Our target is an avidin/streptavidin protein from Shewanella denitrificans: MAMAQELTAMSAWVNQDGSTLYINSINAQGELTGSYINRAAGFACQNSPYPVNGWVFGTAISFSTKWLNSVESCNSITSWSGFYINTGGQGKISTLWQLVVNGSSSPSQILKGQDVFSQTSA

Our starting binder is a nanobody: EVQLVESGGGLVQAGGSLRLSCVASGIDISNETLAWYRQPPGNERDWVATIIFEFADYADSVKGRFTVSRDNAKNTLYLQMNSLEPEDTATYYCWDLSHDIWGQGTLVTVSS

Modelled complex:
Amino acid sequence: MAMAQELTAMSAWVNQDGSTLYINSINAQGELTGSYINRAAGFACQNSPYPVNGWVFGTAISFSTKWLNSVESCNSITSWSGFYINTGGQGKISTLWQLVVNGSSSPSQILKGQDVFSQTSA
Amino acid sequence: EVQLVESGGGLVQAGGSLRLSCVASGIDISNETLAWYRQPPGNERDWVATIIFEFADYADSVKGRFTVSRDNAKNTLYLQMNSLEPEDTATYYCWDLSHDIWGQGTLVTVSS
């Protein structure tokens, strides 16, 4: 019998582009903090970590990063919304994301896509 | 106040090794996202490695040669650099993500 497992803190998640979400903490209220390293081609904010904040509620998850650190700025915010599943011992977070560039004035300017993250080990 | 202080830089022959240290004060590094960057002469700062808990991630140019680690009891971040190449010549900086704080840097020069 397989039991659904909750998302846990101190975990790392790699997506189809090689980008990594690190979940540093999840508190009793479901508030998530972490960091994100982008490896997706065609987006300039590569390799350096960016702060992540969000929420976990059971298997539901959302998180966001502002693409600003002291190394560089991509003048934008990405938000991910998705869900966690564990199939055969393989944890996955499947998400839809939206990216909004500072100065956008129409919903048609919002970029969107899908990211699927697989749990990784140290 | 949060401070990061790097040390351990110097002159080394190609093929050699150095270990850099970054001593933190004003924060407990055990729960921080920490990184090493380097700035080669006349160039911009490049990411080298990031450590989060027991997870480490590396720039392709240093994978297999550099190892990032931390000693939580000493509140110190390390960068072990092996098989050094002249292209590794740079000022090396440690950085803490949540406070966006940099150390002063330590110079590494790799001679051919």

Let's look at the site, numbering each chain sequentially rather than by an antibody scheme. The nanobody's CDR2 loop covers target strand residues including Met10, Ala12 and Tyr22, and reaches the target's tail at Ala122. Its CDR1 meets target Ser35, while CDR3 lies against the target's Pro49 to Pro51 stretch and the loop around Ser70. Framework residues join in, and the target offers a positive charge at Arg39.

The structures and outcomes here are computed rather than measured, so every verdict on binding is a prediction from a modeled interface. Each round makes one mutation in the best binder so far, the reference, and only an improvement is carried forward.

## Round 1: Asp57 to Phe

Once Asp57 to Phe is in CDR2, predicted affinity is far lower. In the reference, the aspartate forms a salt bridge with target Arg39. With phenylalanine, the binder cannot be placed reliably, so we have no new contacts to read. Lost charge and added bulk are both plausible causes.

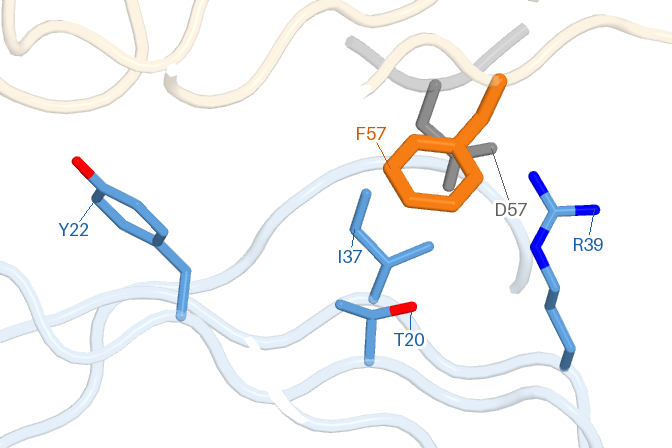
Asp57 to Phe, with the old side chain gray, the new one orange, and target residues, including Tyr22 and Arg39, blue. Dashes in these pictures mark polar contacts in a single prediction; the description keeps to bonds found in a majority of the models.

## Round 2: Ile52 to Val

For Ile52 to Val, in CDR2, the model gives improved binding. Both side chains rest against target Tyr22. Binder Phe55 gains target Thr120 and loses Ser11, while framework contacts with target Ser48 and Arg39 drop away. Perhaps removing one carbon lets the loop settle more comfortably. Val52 joins the reference.

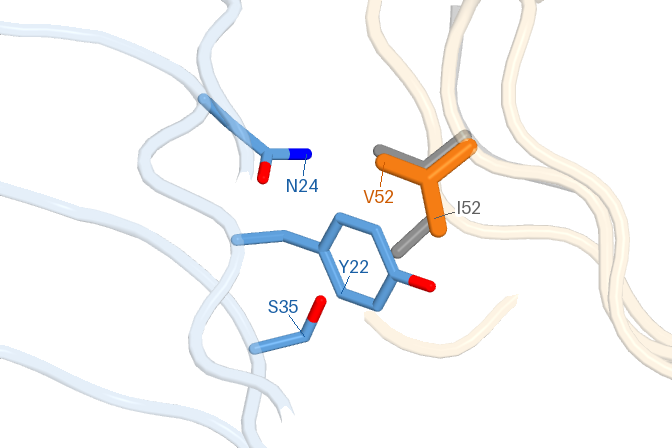
Ile52 to Val, with target Tyr22, Asn24 and Ser35.

## Round 3: Phe55 to Tyr

In the presence of Phe55 to Tyr, modeled binding appears about the same. Either ring at this CDR2 position touches target Ala12, Tyr22 and the tail from Thr120 to Ala122, and tyrosine also reaches Ser11. The ring seems to do the work, with little help from the hydroxyl. We keep Phe55.

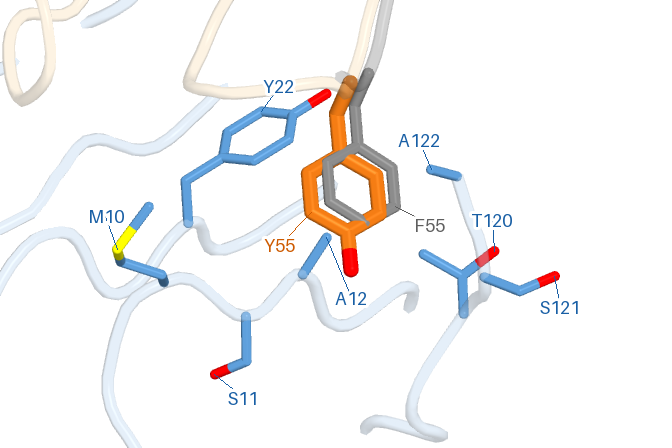
Phe55 to Tyr, with target residues including Ser11, Ala12, Tyr22 and Ala122.

## Round 4: Asp57 to Val

Once Asp57 to Val is in the sequence, we expect lower affinity. The salt bridge disappears, and valine only grazes target Tyr22, Ile37 and Arg39. Binder Phe53 picks up target Tyr22, but that apparently cannot make up for a missing charge pair.

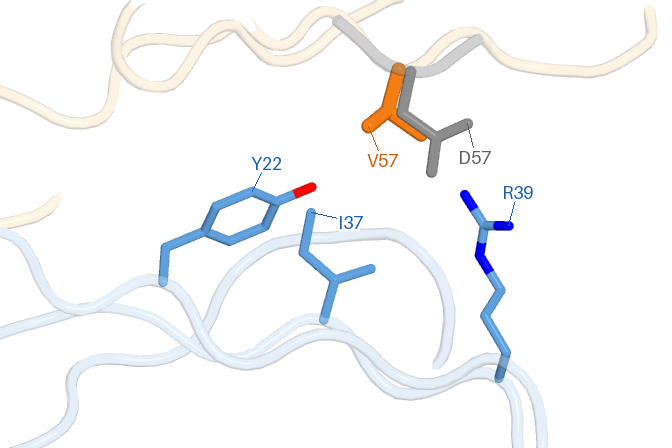
Asp57 to Val, with target Tyr22, Ile37 and Arg39.

## Round 5: Phe53 to Tyr

The prediction for Phe53 to Tyr, in CDR2, is impaired binding. Phenylalanine lies against target Met10, Ile23 and Asn24. Tyrosine gives up Ile23 and adds a hydrogen bond to the Asn24 backbone, while binder Asn31 loses its own backbone bond to that residue. The contacts don't single out a cause, but notice that a new hydrogen bond guarantees no gain.

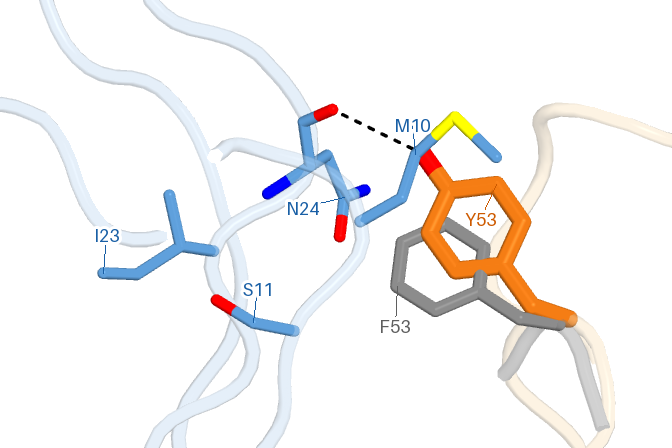
Phe53 to Tyr, with target Met10, Ser11, Ile23 and Asn24.

## Round 6: Phe55 to Gln

With Phe55 to Gln present, computed binding appears diminished. Glutamine still touches target Tyr22 and Ala122, and it hydrogen bonds to Thr120 and the Ser121 backbone, but the ring's contact with Ala12 is gone. Polar groups must shed water to make such bonds, so they may return less here than a broad aromatic face.

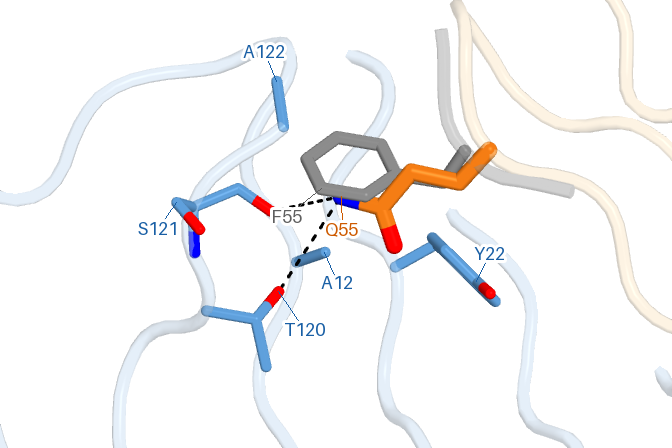
Phe55 to Gln, with target Ala12, Tyr22 and Thr120 through Ala122.

## Round 7: Leu97 to Met

Once Leu97 to Met is in CDR3, predicted affinity is higher. Both residues touch target Ser35, Pro49, Tyr50 and Pro51, so we look elsewhere. Binder Asp100 gains contact with target Asn69 and a hydrogen bond to the Ser70 backbone, and binder Trp47 regains target Arg39, although some other contacts with target Asn24, Ser70 and Thr120 go. Flexible, unbranched methionine may let CDR3 seat better. We carry Met97 forward alongside Val52.

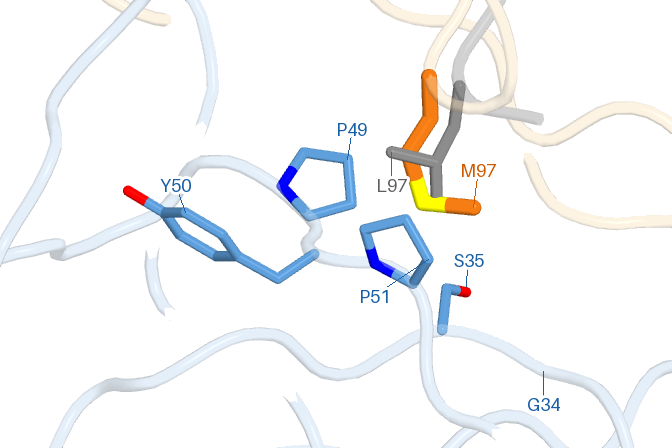
Leu97 to Met, with target Gly34, Ser35 and Pro49 through Pro51.

## Round 8: Asp100 to Asn

For Asp100 to Asn, in CDR3, the model reports severely impaired binding. Aspartate sits against target Asn69 and Ser70, hydrogen bonding to both the backbone and side chain of the serine. Asparagine keeps only the side-chain bond, and binder Trp47 loses target Arg39. Since the two residues are nearly the same size, this target loop probably favors the carboxylate, whose oxygens both accept hydrogen bonds.

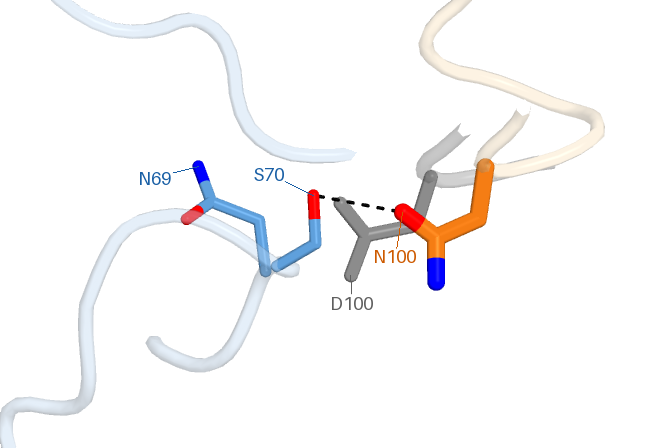
Asp100 to Asn, with target Asn69 and Ser70.

## Round 9: Asn31 to Ser

In the presence of Asn31 to Ser, in CDR1, predicted binding appears essentially unaffected. Asparagine hydrogen bonds through its backbone to target Asn24, whereas serine hardly meets that residue. This suggests the bond contributes little by itself. The reference retains Asn31.

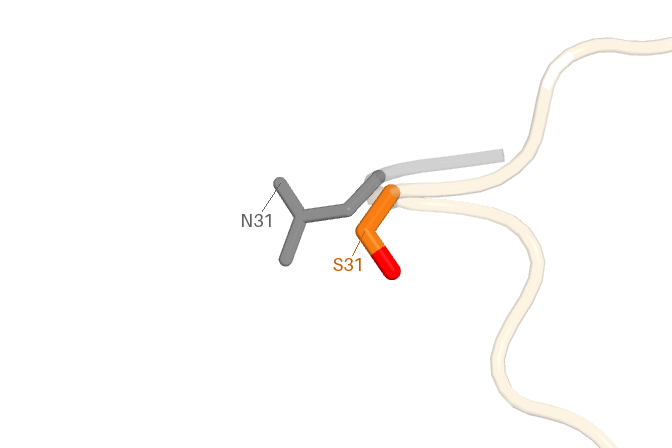
Asn31 to Ser, with no target residue near enough to draw.

## Round 10: Phe53 to Asn

Once Phe53 to Asn is in place, expected affinity is roughly unchanged. Asparagine keeps target Met10, loses Ile23 and hydrogen bonds to Asn24, apparently an even trade. So a ring seems optional here, and losing Ile23 is unlikely to explain the tyrosine result alone. Phe53 stays.

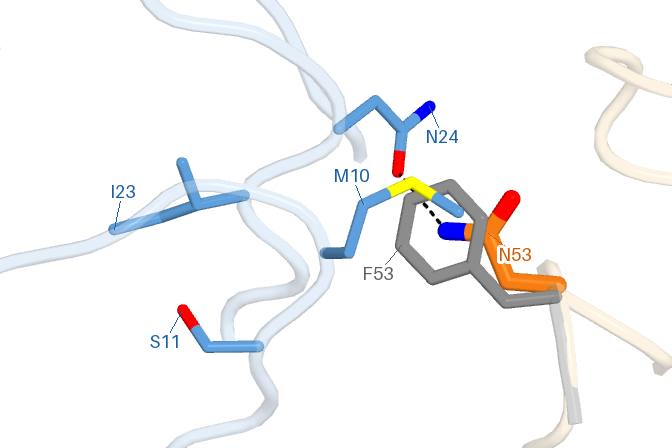
Phe53 to Asn, with target Met10, Ser11, Ile23 and Asn24.

## Round 11: His99 to Phe

The model's answer for His99 to Phe, in CDR3, is improved binding. Neither residue makes a lasting contact with the target. Elsewhere, binder Phe55 recovers target Thr120 and binder Trp47 loses target Arg39. An effect on loop shape is possible, but the contacts don't explain this gain. Phe99 enters the reference.

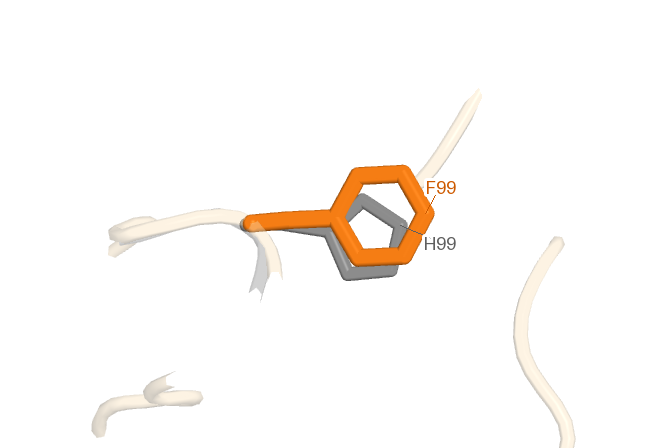
His99 to Phe, with no target residue close enough to show.

## Round 12: Thr33 to Tyr

With Thr33 to Tyr in CDR1, modeled binding appears greatly diminished. Threonine hydrogen bonds to target Ser35 and nestles against Pro49. The tyrosine variant yields no dependable arrangement of the complex, so we can only infer that its ring is too large for this spot.

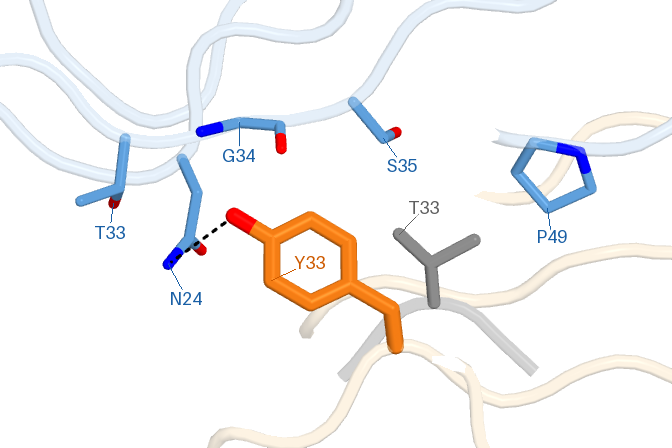
Binder Thr33 to Tyr, with target residues including Asn24, Ser35 and Pro49.

## Round 13: Asp57 to Thr

Once Asp57 to Thr is in the sequence, computed affinity falls. Threonine still reaches target Arg39, with a hydrogen bond in place of the salt bridge. Binder Thr50 gains target Pro49, and binder Phe55 loses target Thr120. A neutral hydroxyl seems a poorer partner for this arginine than a negative charge.

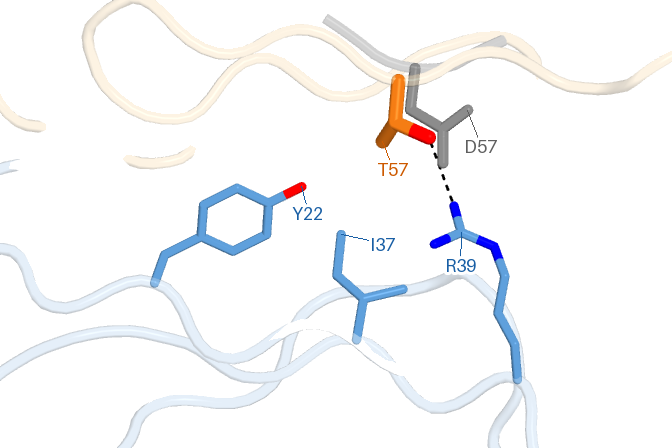
Asp57 to Thr, with target Tyr22, Ile37 and Arg39.

## Round 14: Asp57 to Tyr

For Asp57 to Tyr, the prediction is much weaker binding. Tyrosine touches and hydrogen bonds to target Tyr22, but the bridge to Arg39 is gone, and binder Phe55 again loses target Thr120. Every replacement we have seen at position 57 removes the charge, and the aromatic ones fare worst, suggesting an extra penalty for bulk.

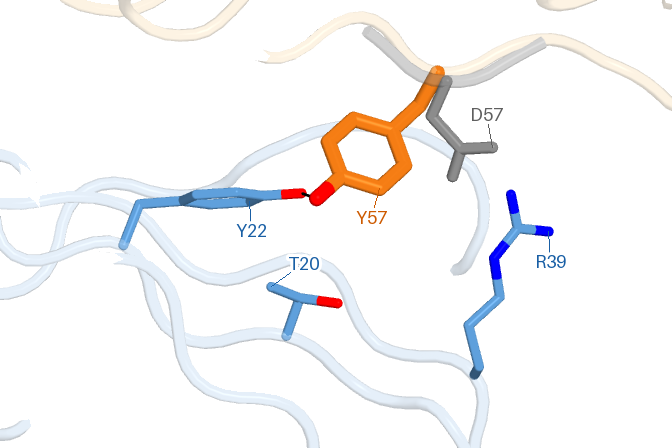
Asp57 to Tyr, with target Thr20, Tyr22 and Arg39.

## Round 15: Met97 to Leu

In the presence of Met97 to Leu, which restores the starting residue, predicted binding appears reduced. Leucine holds target Pro49 through Pro51 but now misses Ser35, while binder Trp95 gains a hydrogen bond to target Ser70. Leucine did reach Ser35 earlier, so methionine's advantage in both backgrounds probably reflects overall fit more than that contact.

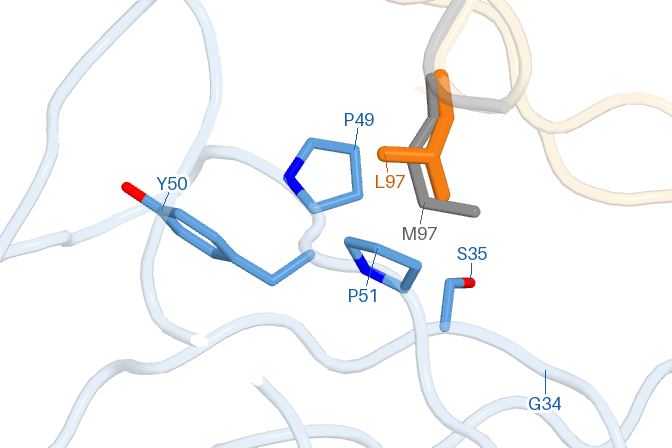
Met97 to Leu, with target Gly34, Ser35 and Pro49 through Pro51.

## Round 16: Met97 to Glu

Once Met97 to Glu is introduced, we expect far lower affinity. Glutamate hydrogen bonds to target Ser35 and keeps Pro49 and Pro51, but loses Tyr50. Binder Phe55 also parts from target Thr120. The likely cost is pulling a charge out of water onto a largely nonpolar patch.

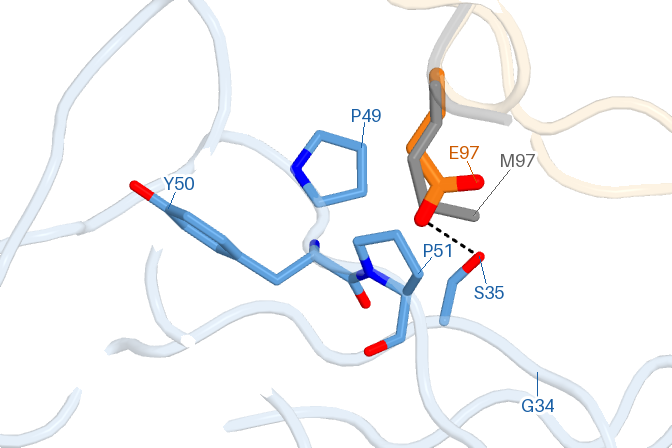
Met97 to Glu, with target Gly34, Ser35 and Pro49 through Pro51.

## Round 17: Phe55 to Ser

For Phe55 to Ser, the model gives impaired binding. The ring's packing across target Ala12, Tyr22 and the tail gives way to a hydrogen bond with the Ala122 backbone. Binder Phe53 trades target Ile23 for Tyr22 and Ala122, and binder Thr50 gains target Pro49. As with glutamine, the new contacts seem unable to replace the aromatic surface.

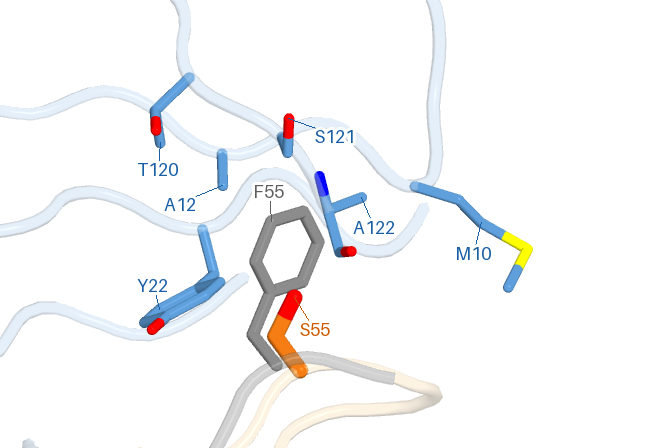
Phe55 to Ser, with target Met10, Ala12, Tyr22 and Thr120 through Ala122.

## What this target wants

The best design carries Ile52 to Val, Leu97 to Met and His99 to Phe. It is predicted to bind far better than the start, with a confidently modeled interface.

Here is its sequence: EVQLVESGGGLVQAGGSLRLSCVASGIDISNETLAWYRQPPGNERDWVATIVFEFADYADSVKGRFTVSRDNAKNTLYLQMNSLEPEDTATYYCWDMSFDIWGQGTLVTVSS

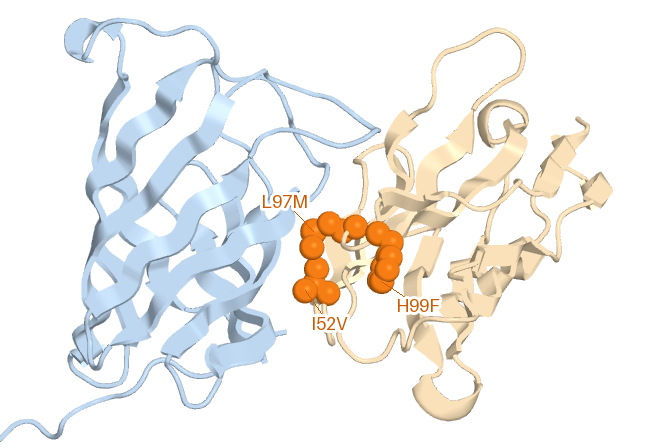
The whole final complex, with the target pale blue, the binder pale orange, and side chains that differ from the start as orange spheres.

The predictions favor two aspartate anchors on the binder: Asp57, paired with target Arg39, and Asp100, hydrogen bonded to target Ser70. They also favor two areas of packing. Binder position 55 does best with an aromatic ring, Phe or Tyr, against target Ala12, Tyr22 and the tail. Position 97 does best with flexible, nonpolar methionine against target Pro49 through Pro51.

Around these, the modeled preferences in the binder are for compact threonine at 33, valine over isoleucine at 52, and phenylalanine over histidine at 99, although that residue has no steady target partner. Position 53 accepts phenylalanine or asparagine, but does worse with tyrosine.

The predictions argue against neutralizing either aspartate, putting large rings at 33 or 57, swapping the ring at 55 for glutamine or serine, or placing a negative charge at 97. Several of those mutations make new hydrogen bonds and still lose predicted affinity, so the favored binder keeps its charge pair, its hold on target Ser70 and its nonpolar packing intact.